# Side-chain swaps in an antibody against a Halomarina HTH protein

The target is an HTH domain-containing protein from unclassified Halomarina.

Target sequence: MTDSAHSETVELYVRSLTASERQVRLDETLDRLARLEAAGELDDVTVHVWGEGVCLSGPAAETPVGRDIRGTVDEFREWAASSDVDLVGFERREARSMLTDECHENLRLPALALAHRTDGDLAFVAPCADGDGCRSVGDHLDSLEGAGEDPEHSSTTAKVSIRAD

Starting antibody Fv, with heavy and light chains each numbered sequentially: VH: QVQLKESGPGLVAPSQSLSITCTVSGFSVTNYSVNWVRQPPGKGLEWLGMIRKRGSTNYNSALKSRLSISKDNSKSQVFLKMNSLHTDDTARYYCARRQLMRMDYWGQGTTLTVSS VL: DIQMTQSPASLSASVGETVTITCRASGNVQELIAWYQQKQGKSPQLLVYYASRLADGVPSRFSGSGSGTQYSLKINSLQPEDFGSYYCQHSGSDPSTFGGGTKLEIK

This is the structural model for those sequences.
């Protein structure tokens, strides 16, 4: 694809869209993504609800949604390894042994995560960290907004976004 | 103001082809996907397909052999074409703008009657 | 494909009452549900997206809720202008699917 060879897409991952302790932050993030998409900076934005965690092993690991989430996390871990960074907010927990134990190992998922793809390939995952610091979802969006604007972008727009309902 | 307006032939005979035009204003079809939805008389909504910002399309699998969606970015127009019409294709046809996985603005719709 | 089952198919209520319309999915739709209102003779209008967020200009008497496979639209203190049909939609995939609709008649 010549003129559309560059596809820039974002997948936003959240624990919940409906009952969020961080609803202001989530609404601000959604507003920022909507503006980036409307401005043509992103060719597509999708939203994915993945809950508090995902079962890694045991009978409960065998749902279609669970398999999709684990596949996504595996892809993120491969990206992180090749990029020499650590994913932030992904915490393994062993399930307690129980008589009806449906999940033997659980992975806690971040409240907000973002995957940015260029031409279908992972270019960035947030939140992540290296030896120099943490890069949040918000930090990545700052970078995307700066790339689409004059480098000397002065902004008070973030204050308006904080007024999310 | 974001607006969409459908226009079409109104009445078409069976076995012929349909062409409906969606003319948009207040946004660019290069920045938003546009969906087509129809509603037979007295019935519910049926998604037909969409055209994305860069021109790729996706169609309702039951209808895709008869459907084609295209656009002209310079005219701010999206086109729905459907071949081999049946009387069952009688419906009101809508175009709608898509943002963040929902249809936030709809046209008024245009009625197609397929009859001899 | 995910099937959306809406209930009730029709319902009558008086001005000032509160009503609830439900939508059940054949599989987990992960809160990616939109609700549309269609007044008689008019096009659909977006009311709610992402299960619980109100579209611009929608009165606060409308609210959406739900998770997993079960979702609801609630209308508090019904007004005469709320008469019409309501549709849920699984907005999380293409092709997306609509529920069969609920016709709300004001007594």
């Amino acid at each position: 694809m010549t003129d559309s060879a560059h596809s820039e897409t974002v997948e936003l991952y959240v624990r919940s869209l409906t009952a969020s302790e961080r609803q202001v932050r989530l609404d601000e993030t959604l507003d920022r993504l909507a503006r980036l998409e409307a401005a043509g900076e992103l060719d597509d934005v999708t939203v994915h609800v993945w809950g508090e965690g995902v079962c890694l092993s045991g009978p409960a690991a065998e749902t279609p949604v669970g398999r999709d989430i684990r596949g996504t996390v595996d892809e993120f871990r491969e990206w992180a390894a090749s990029s020499d960074v650590d994913l932030v907010g992904f915490e393994r927990r062993e399930a307690r042994s129980m008589l009806t134990d449906e999940c033997h190992e659980n992975l806690r998922l971040p409240a907000l995560a973002l995957a940015h793809r260029t031409d279908g390939d992972l270019a960035f995952v947030a939140p992540c960290a290296d030896g120099d610091g943490c890069r949040s979802v918000g930090d990545h969006l700052d970078s995307l907004e700066g790339a689409g604007e004059d480098p000397e972008h002065s902004s008070t727009t973030a204050k308006v976004s904080i007024r999310a309902d | 103001q974001v607006q969409l307006k459908e226009s079409g032939p109104g009445l078409v005979a069976p076995s012929q082809s349909l062409s409906i035009t969606c003319t948009v204003s207040g946004f660019s079809v290069t920045n938003y996907s546009v969906n087509w939805v129809r509603q037979p008389p007295g019935k519910g909504l049926e998604w037909l397909g969409m055209i994305r910002k860069r021109g790729s399309t996706n169609y309702n699998s039951a209808l895709k052999s008869r459907l084609s969606i295209s656009k002209d970015n310079s005219k701010s127009q999206v086109f729905l074409k459907m071949n081999s019409l049946h009387t069952d294709d009688t419906a009101r046809y809508y175009c709608a703008r898509r943002q963040l996985m929902r249809m936030d603005y709809w046209g008024q719709g245009t009625t197609l009657t397929v009859s001899s | 494909d995910i099937q959306m089952t809406q209930s009730p198919a029709s319902l009558s209520a008086s001005v000032g009452e509160t009503v609830t319309i439900t939508c059940r999915a054949s599989g987990n739709v992960q809160e990616l549900i939109a609700w549309y209102q269609q007044k008689q003779g008019k096009s659909p209008q977006l009311l709610v997206y992402y299960a619980s967020r109100l579209a611009d200009g929608v009165p606060s008497r409308f609210s959406g809720s739900g998770s997993g496979t079960q979702y609801s639209l609630k209308i508090n203190s019904l007004q005469p202008e709320d008469f019409g049909s309501y549709y849920c939609q699984h907005s999380g995939s293409d092709p997306s699917t609509f529920g069969g609709g609920t016709k709300l008649e004001i007594k």

All structures and binding changes here are computed predictions, not measurements.

## The heavy-chain loops

Q: Heavy Tyr32 rests on target Ala38, and heavy Lys53 forms a salt bridge with target Glu37 and hydrogen bonds to the nearby backbone. Would ordering heavy Y32F/K53Y give a better predicted binder?

A: No, a far worse one, with no reliable pose. Losing a positive charge beside an acidic patch may be responsible, though neither swap is isolated.

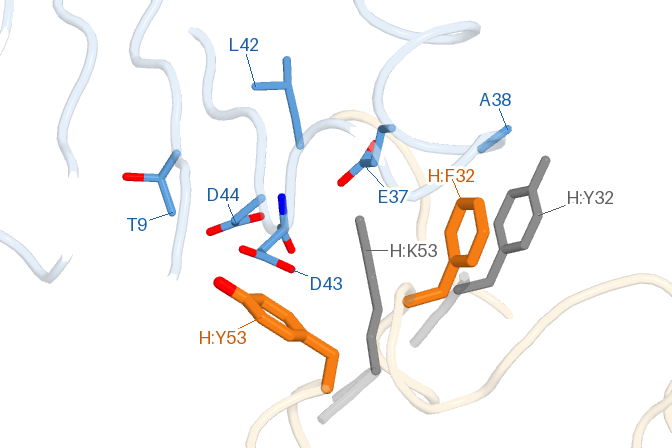
Heavy Y32F/K53Y near target Glu37, Ala38 and Asp43, with old side chains gray, new ones orange and target residues blue. The close-ups each come from a single predicted structure, whose polar contacts are dashed; only those that persist from model to model count as bonds in the text.

Q: Heavy Arg54 pairs with target Asp43, while light Leu32 grazes target Leu17 and Val47. Is heavy R54Y/light L32Y a gain or a loss?

A: Seemingly a large loss, and again the model cannot place the antibody confidently. The missing charge or the added bulk could be to blame.

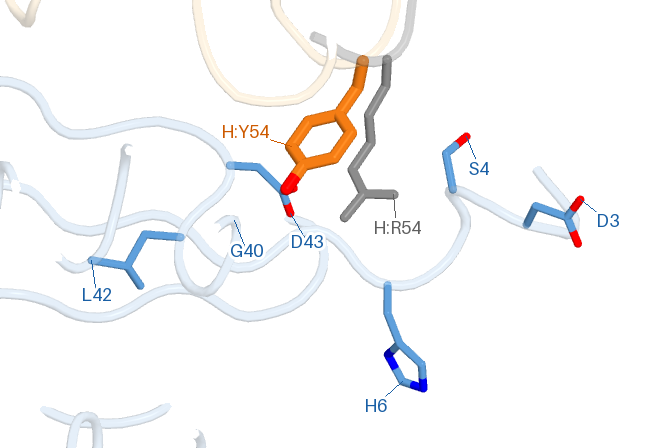
Heavy R54Y, overlaid on the earlier pose, near target Ser4 and Asp43.

Q: Heavy Tyr32 touches target Ala38, and heavy Met101 lies against target Thr46 and Val47. Does heavy Y32F/M101Q undermine predicted binding?

A: No, it improves it and becomes the working design. Phe32 keeps its contact, while Gln101 adds a hydrogen bond to the target's Val47 backbone. An amide plausibly suits this exposed strand, though the swaps share the credit. Since Y32F is tolerated here, K53Y looks the likelier cause of the first loss.

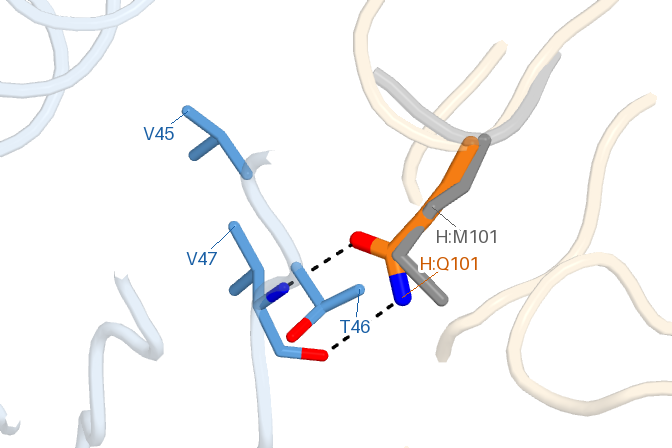
Heavy M101Q beside target Val45, Thr46 and Val47.

Q: Heavy Asn31 hydrogen-bonds to the backbone of target Ala38, and light Asn28 brushes target Val65. After heavy N31V/light N28T, is predicted binding up, down or flat?

A: Flat, so the working design stays. Heavy Val31 touches Ala38 without the hydrogen bond, and light Thr28 remains peripheral. That bond appears dispensable.

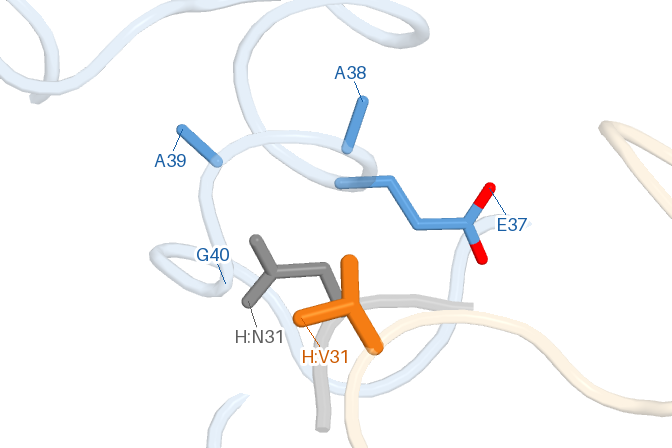
Heavy N31V beside target Glu37 through Gly40.

Q: Heavy Thr30 has no lasting target contact, and heavy Gln99 only skims target Ala34, Glu37 and Ala38. With budget only for improvements, does heavy T30A/Q99L qualify?

A: It qualifies: predicted binding rises, and both swaps carry forward. Ala30 stays out of contact, while Leu99 settles against target Ala34 and Glu37. Leucine probably suits this alanine-rich helix face, although T30A could help indirectly.

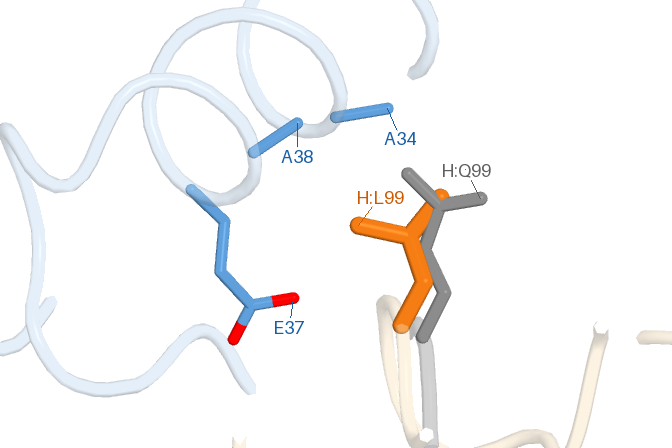
Heavy Q99L beside target Ala34, Glu37 and Ala38.

Q: Heavy Arg54 engages target His6 and Asp43, and heavy Gln101 holds target Thr46 and Val47. Would ordering heavy R54K/Q101T give a better predicted binder?

A: No, a far worse one. Lys54 keeps the salt bridge and backbone hydrogen bond but no longer packs against His6, and Thr101 loses steady contact altogether. Threonine is probably too short to reach the strand, though the lysine may also contribute.

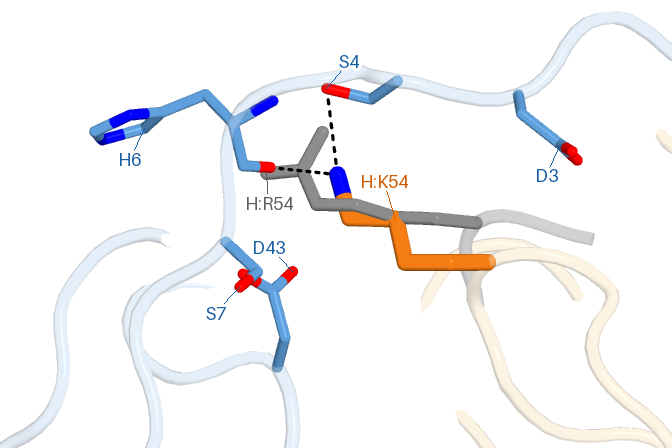
Heavy R54K near target His6 and Asp43.

Q: Heavy Phe32 sits on target Ala38, and heavy Arg54 still spans target His6 and Asp43. Is heavy F32Y/R54T a gain or a loss?

A: Seemingly a loss. Tyr32 keeps the Ala38 contact, while Thr54 touches Asp43 without a salt bridge and lets go of His6. Position 54 probably needs both reach and charge, but the restored tyrosine may cost something too.

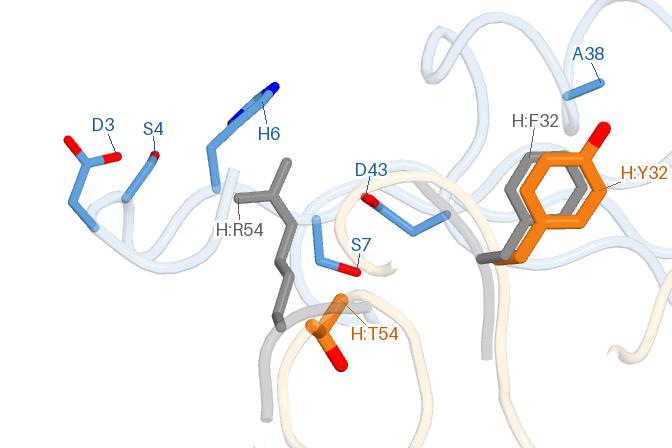
Heavy F32Y/R54T near target His6, Ala38 and Asp43.

Q: Neither heavy Val34 nor heavy Arg102 touches the target consistently. Does heavy V34I/R102I undermine the working design?

A: No, it is predicted to build on it, and both swaps are kept. Ile34 remains out of contact, Ile102 grazes target Ile162, and light Tyr49 now packs against that same residue. Removing a charge may make this patch more welcoming to the target's tail, though such modest contacts leave the explanation uncertain.

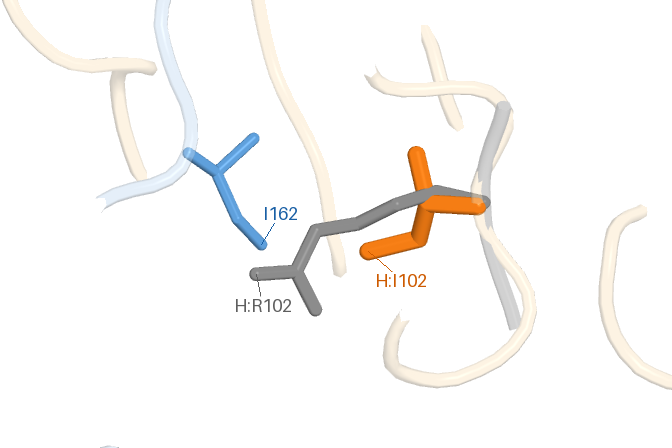
Heavy R102I beside target Ile162.

## The light-chain face and heavy CDR1

Q: Light Tyr49, in the framework, meets target Ile162, and light Tyr50 covers target Leu17, Leu30 and Val47. After light Y49N/Y50I, is predicted binding up, down or flat?

A: Sharply down, so the variant is dropped. Asn49 loses contact, Ile50 keeps its partners, and the pose shifts, costing light Glu31 its hydrogen bonds to target Thr18. The broad rings may hold the antibody in place on this hydrophobic surface.

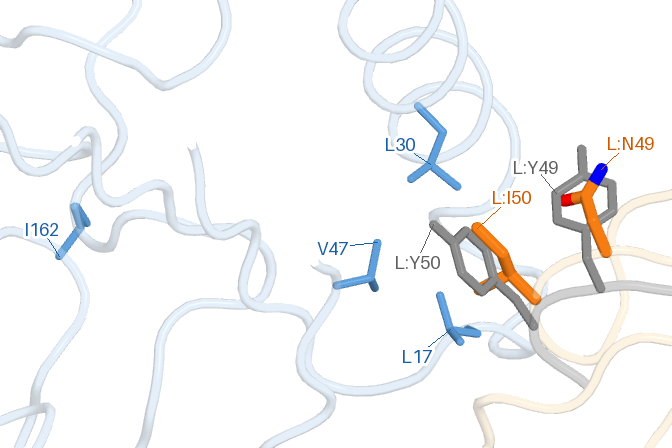
Light Y49N/Y50I near target Leu17, Leu30, Val47 and Ile162.

Q: Heavy Phe32 contacts target Ala38, and light Leu32 contacts target Val47. Does heavy F32N/light L32F earn a place in the budget?

A: It does not: predicted binding falls steeply. Both contacts survive, and heavy Asn32 even adds a backbone hydrogen bond, although light Tyr49 loses target Ile162. The contacts explain little, but both variants with a ring at light 32 fare very poorly, which hints at crowding.

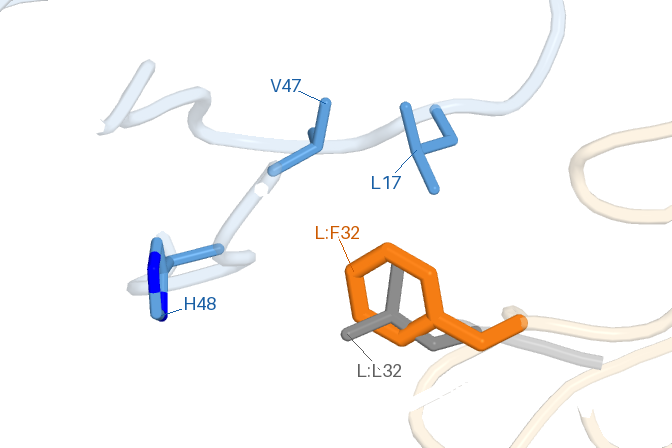
Light L32F near target Leu17, Val47 and His48.

Q: Light Tyr50 covers target Leu17, Leu30 and Val47, while light Arg53 bonds to the Leu17 backbone and pairs with target Asp27. Would ordering light Y50F/R53K give a better predicted binder?

A: No, an equivalent one, and it is not adopted. Phe50 covers the same patch, and Lys53 keeps the salt bridge while moving its hydrogen bond to target Gln23. Preserving the ring and the charge seems sufficient.

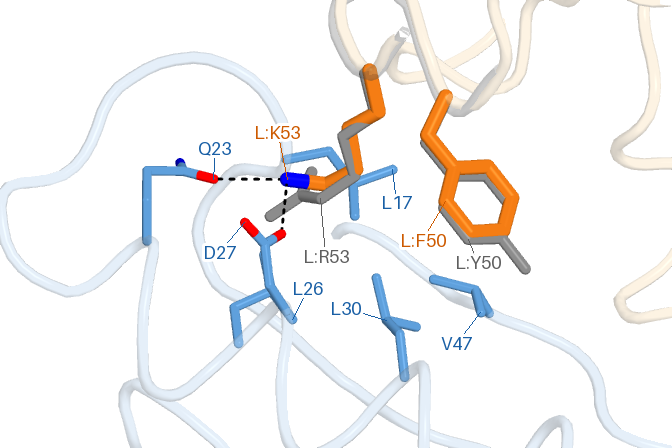
Light Y50F/R53K near target Leu17, Gln23, Asp27, Leu30 and Val47.

Q: Heavy Phe32 leans on target Ala38, and light Glu31 hydrogen-bonds to target Leu17 and Thr18. Is heavy F32M/light E31R a gain or a loss?

A: Seemingly a loss. Heavy Met32 keeps its contact, but light Arg31 touches the target loop without those hydrogen bonds. A carboxylate can accept bonds from backbone amides and arginine's side chain cannot, which may explain the drop, though F32M is not excluded.

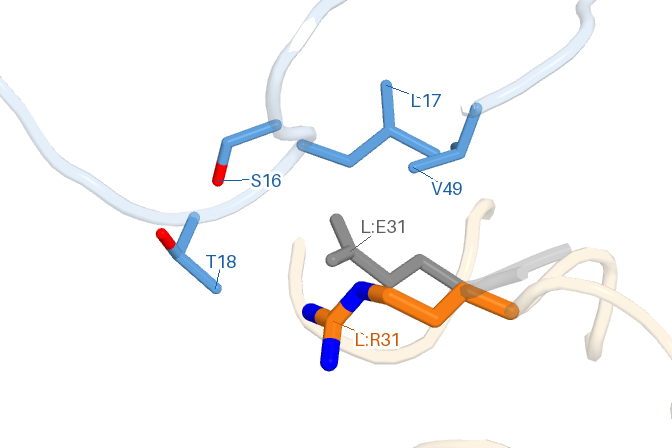
Light E31R near target Ser16, Leu17, Thr18 and Val49.

## Along the target's strand

Q: Heavy Arg98 pairs with target Asp44, and light Gln30 hydrogen-bonds to the backbone of target Val49. Does heavy R98N/light Q30F undermine the working design?

A: Yes, predicted binding declines. Heavy Asn98 loses contact, and light Phe30 trades the hydrogen bond for packing on target Val49 and Val65. That packing apparently cannot repay the lost polar interactions.

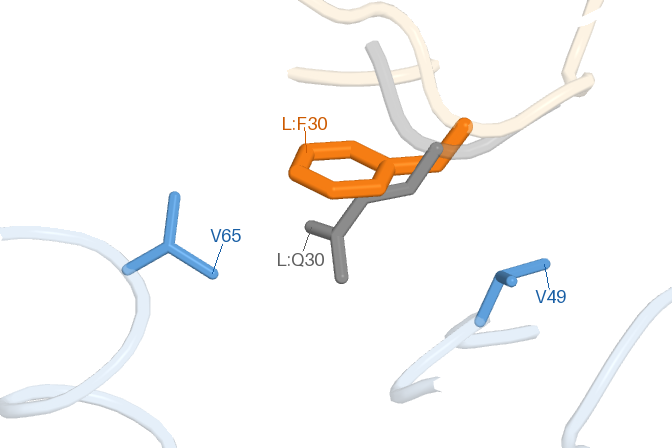
Light Q30F beside target Val49 and Val65.

Q: Heavy Arg98 retains its salt bridge to target Asp44, while light Ile33 has no regular target contact. After heavy R98G/light I33V, is predicted binding up, down or flat?

A: Far down, leaving the working design unchanged. Neither new residue holds the target, and heavy Leu100 loses contacts with target Leu33 and Glu37. Beyond removing the salt bridge, glycine may loosen heavy CDR3, while I33V could disturb the light chain's core.

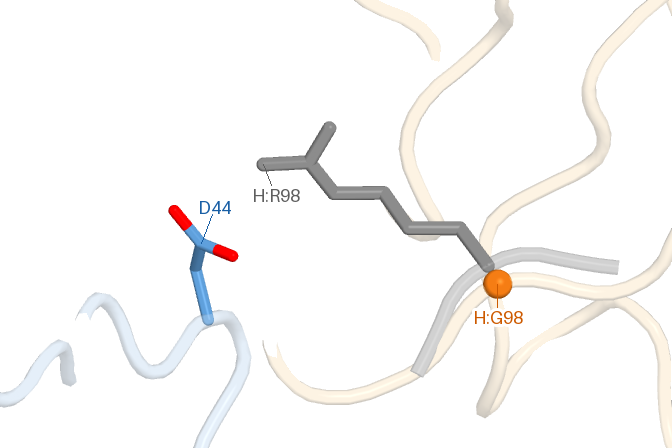
Heavy R98G near target Asp44.

## The whole interface

The best design carries heavy T30A/Y32F/V34I/Q99L/M101Q/R102I with the original light chain, and is predicted to bind far better than the start.

Final sequence: VH: QVQLKESGPGLVAPSQSLSITCTVSGFSVANFSINWVRQPPGKGLEWLGMIRKRGSTNYNSALKSRLSISKDNSKSQVFLKMNSLHTDDTARYYCARRLLQIMDYWGQGTTLTVSS VL: DIQMTQSPASLSASVGETVTITCRASGNVQELIAWYQQKQGKSPQLLVYYASRLADGVPSRFSGSGSGTQYSLKINSLQPEDFGSYYCQHSGSDPSTFGGGTKLEIK

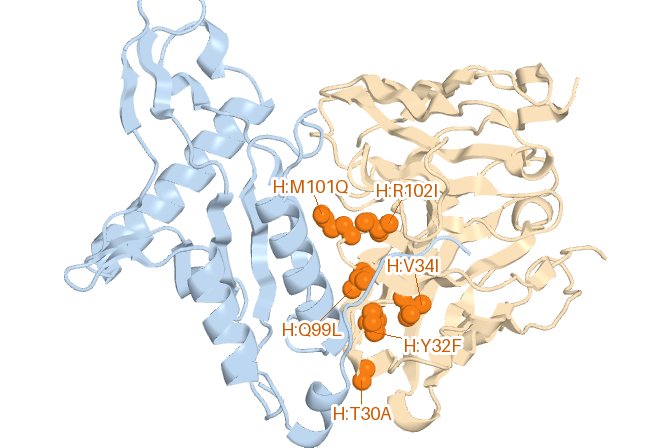
The final complex, with the target pale blue, the antibody pale orange and changed side chains as orange spheres.

Because every variant pairs two swaps, preferences at single positions are inferences. The predictions favor positive charge facing the target's acids: arginine at heavy 54 and 98 for Asp43 and Asp44, lysine at heavy 53, and either at light 53 for Asp27.

They favor hydrophobic cover from heavy Phe32, Leu99 and Leu100 on the target's helix, an aromatic ring at light 50 over target Leu17, Leu30 and Val47, and light Tyr49 with heavy Ile102 near target Ile162. The target's exposed backbone suits long polar side chains: heavy Gln101 at Val47, light Gln30 at Val49, and light Glu31 at Leu17 and Thr18.

The predictions argue against removing those charges, shortening heavy 101, placing a ring at light 32, or giving up both rings at light 49 and 50.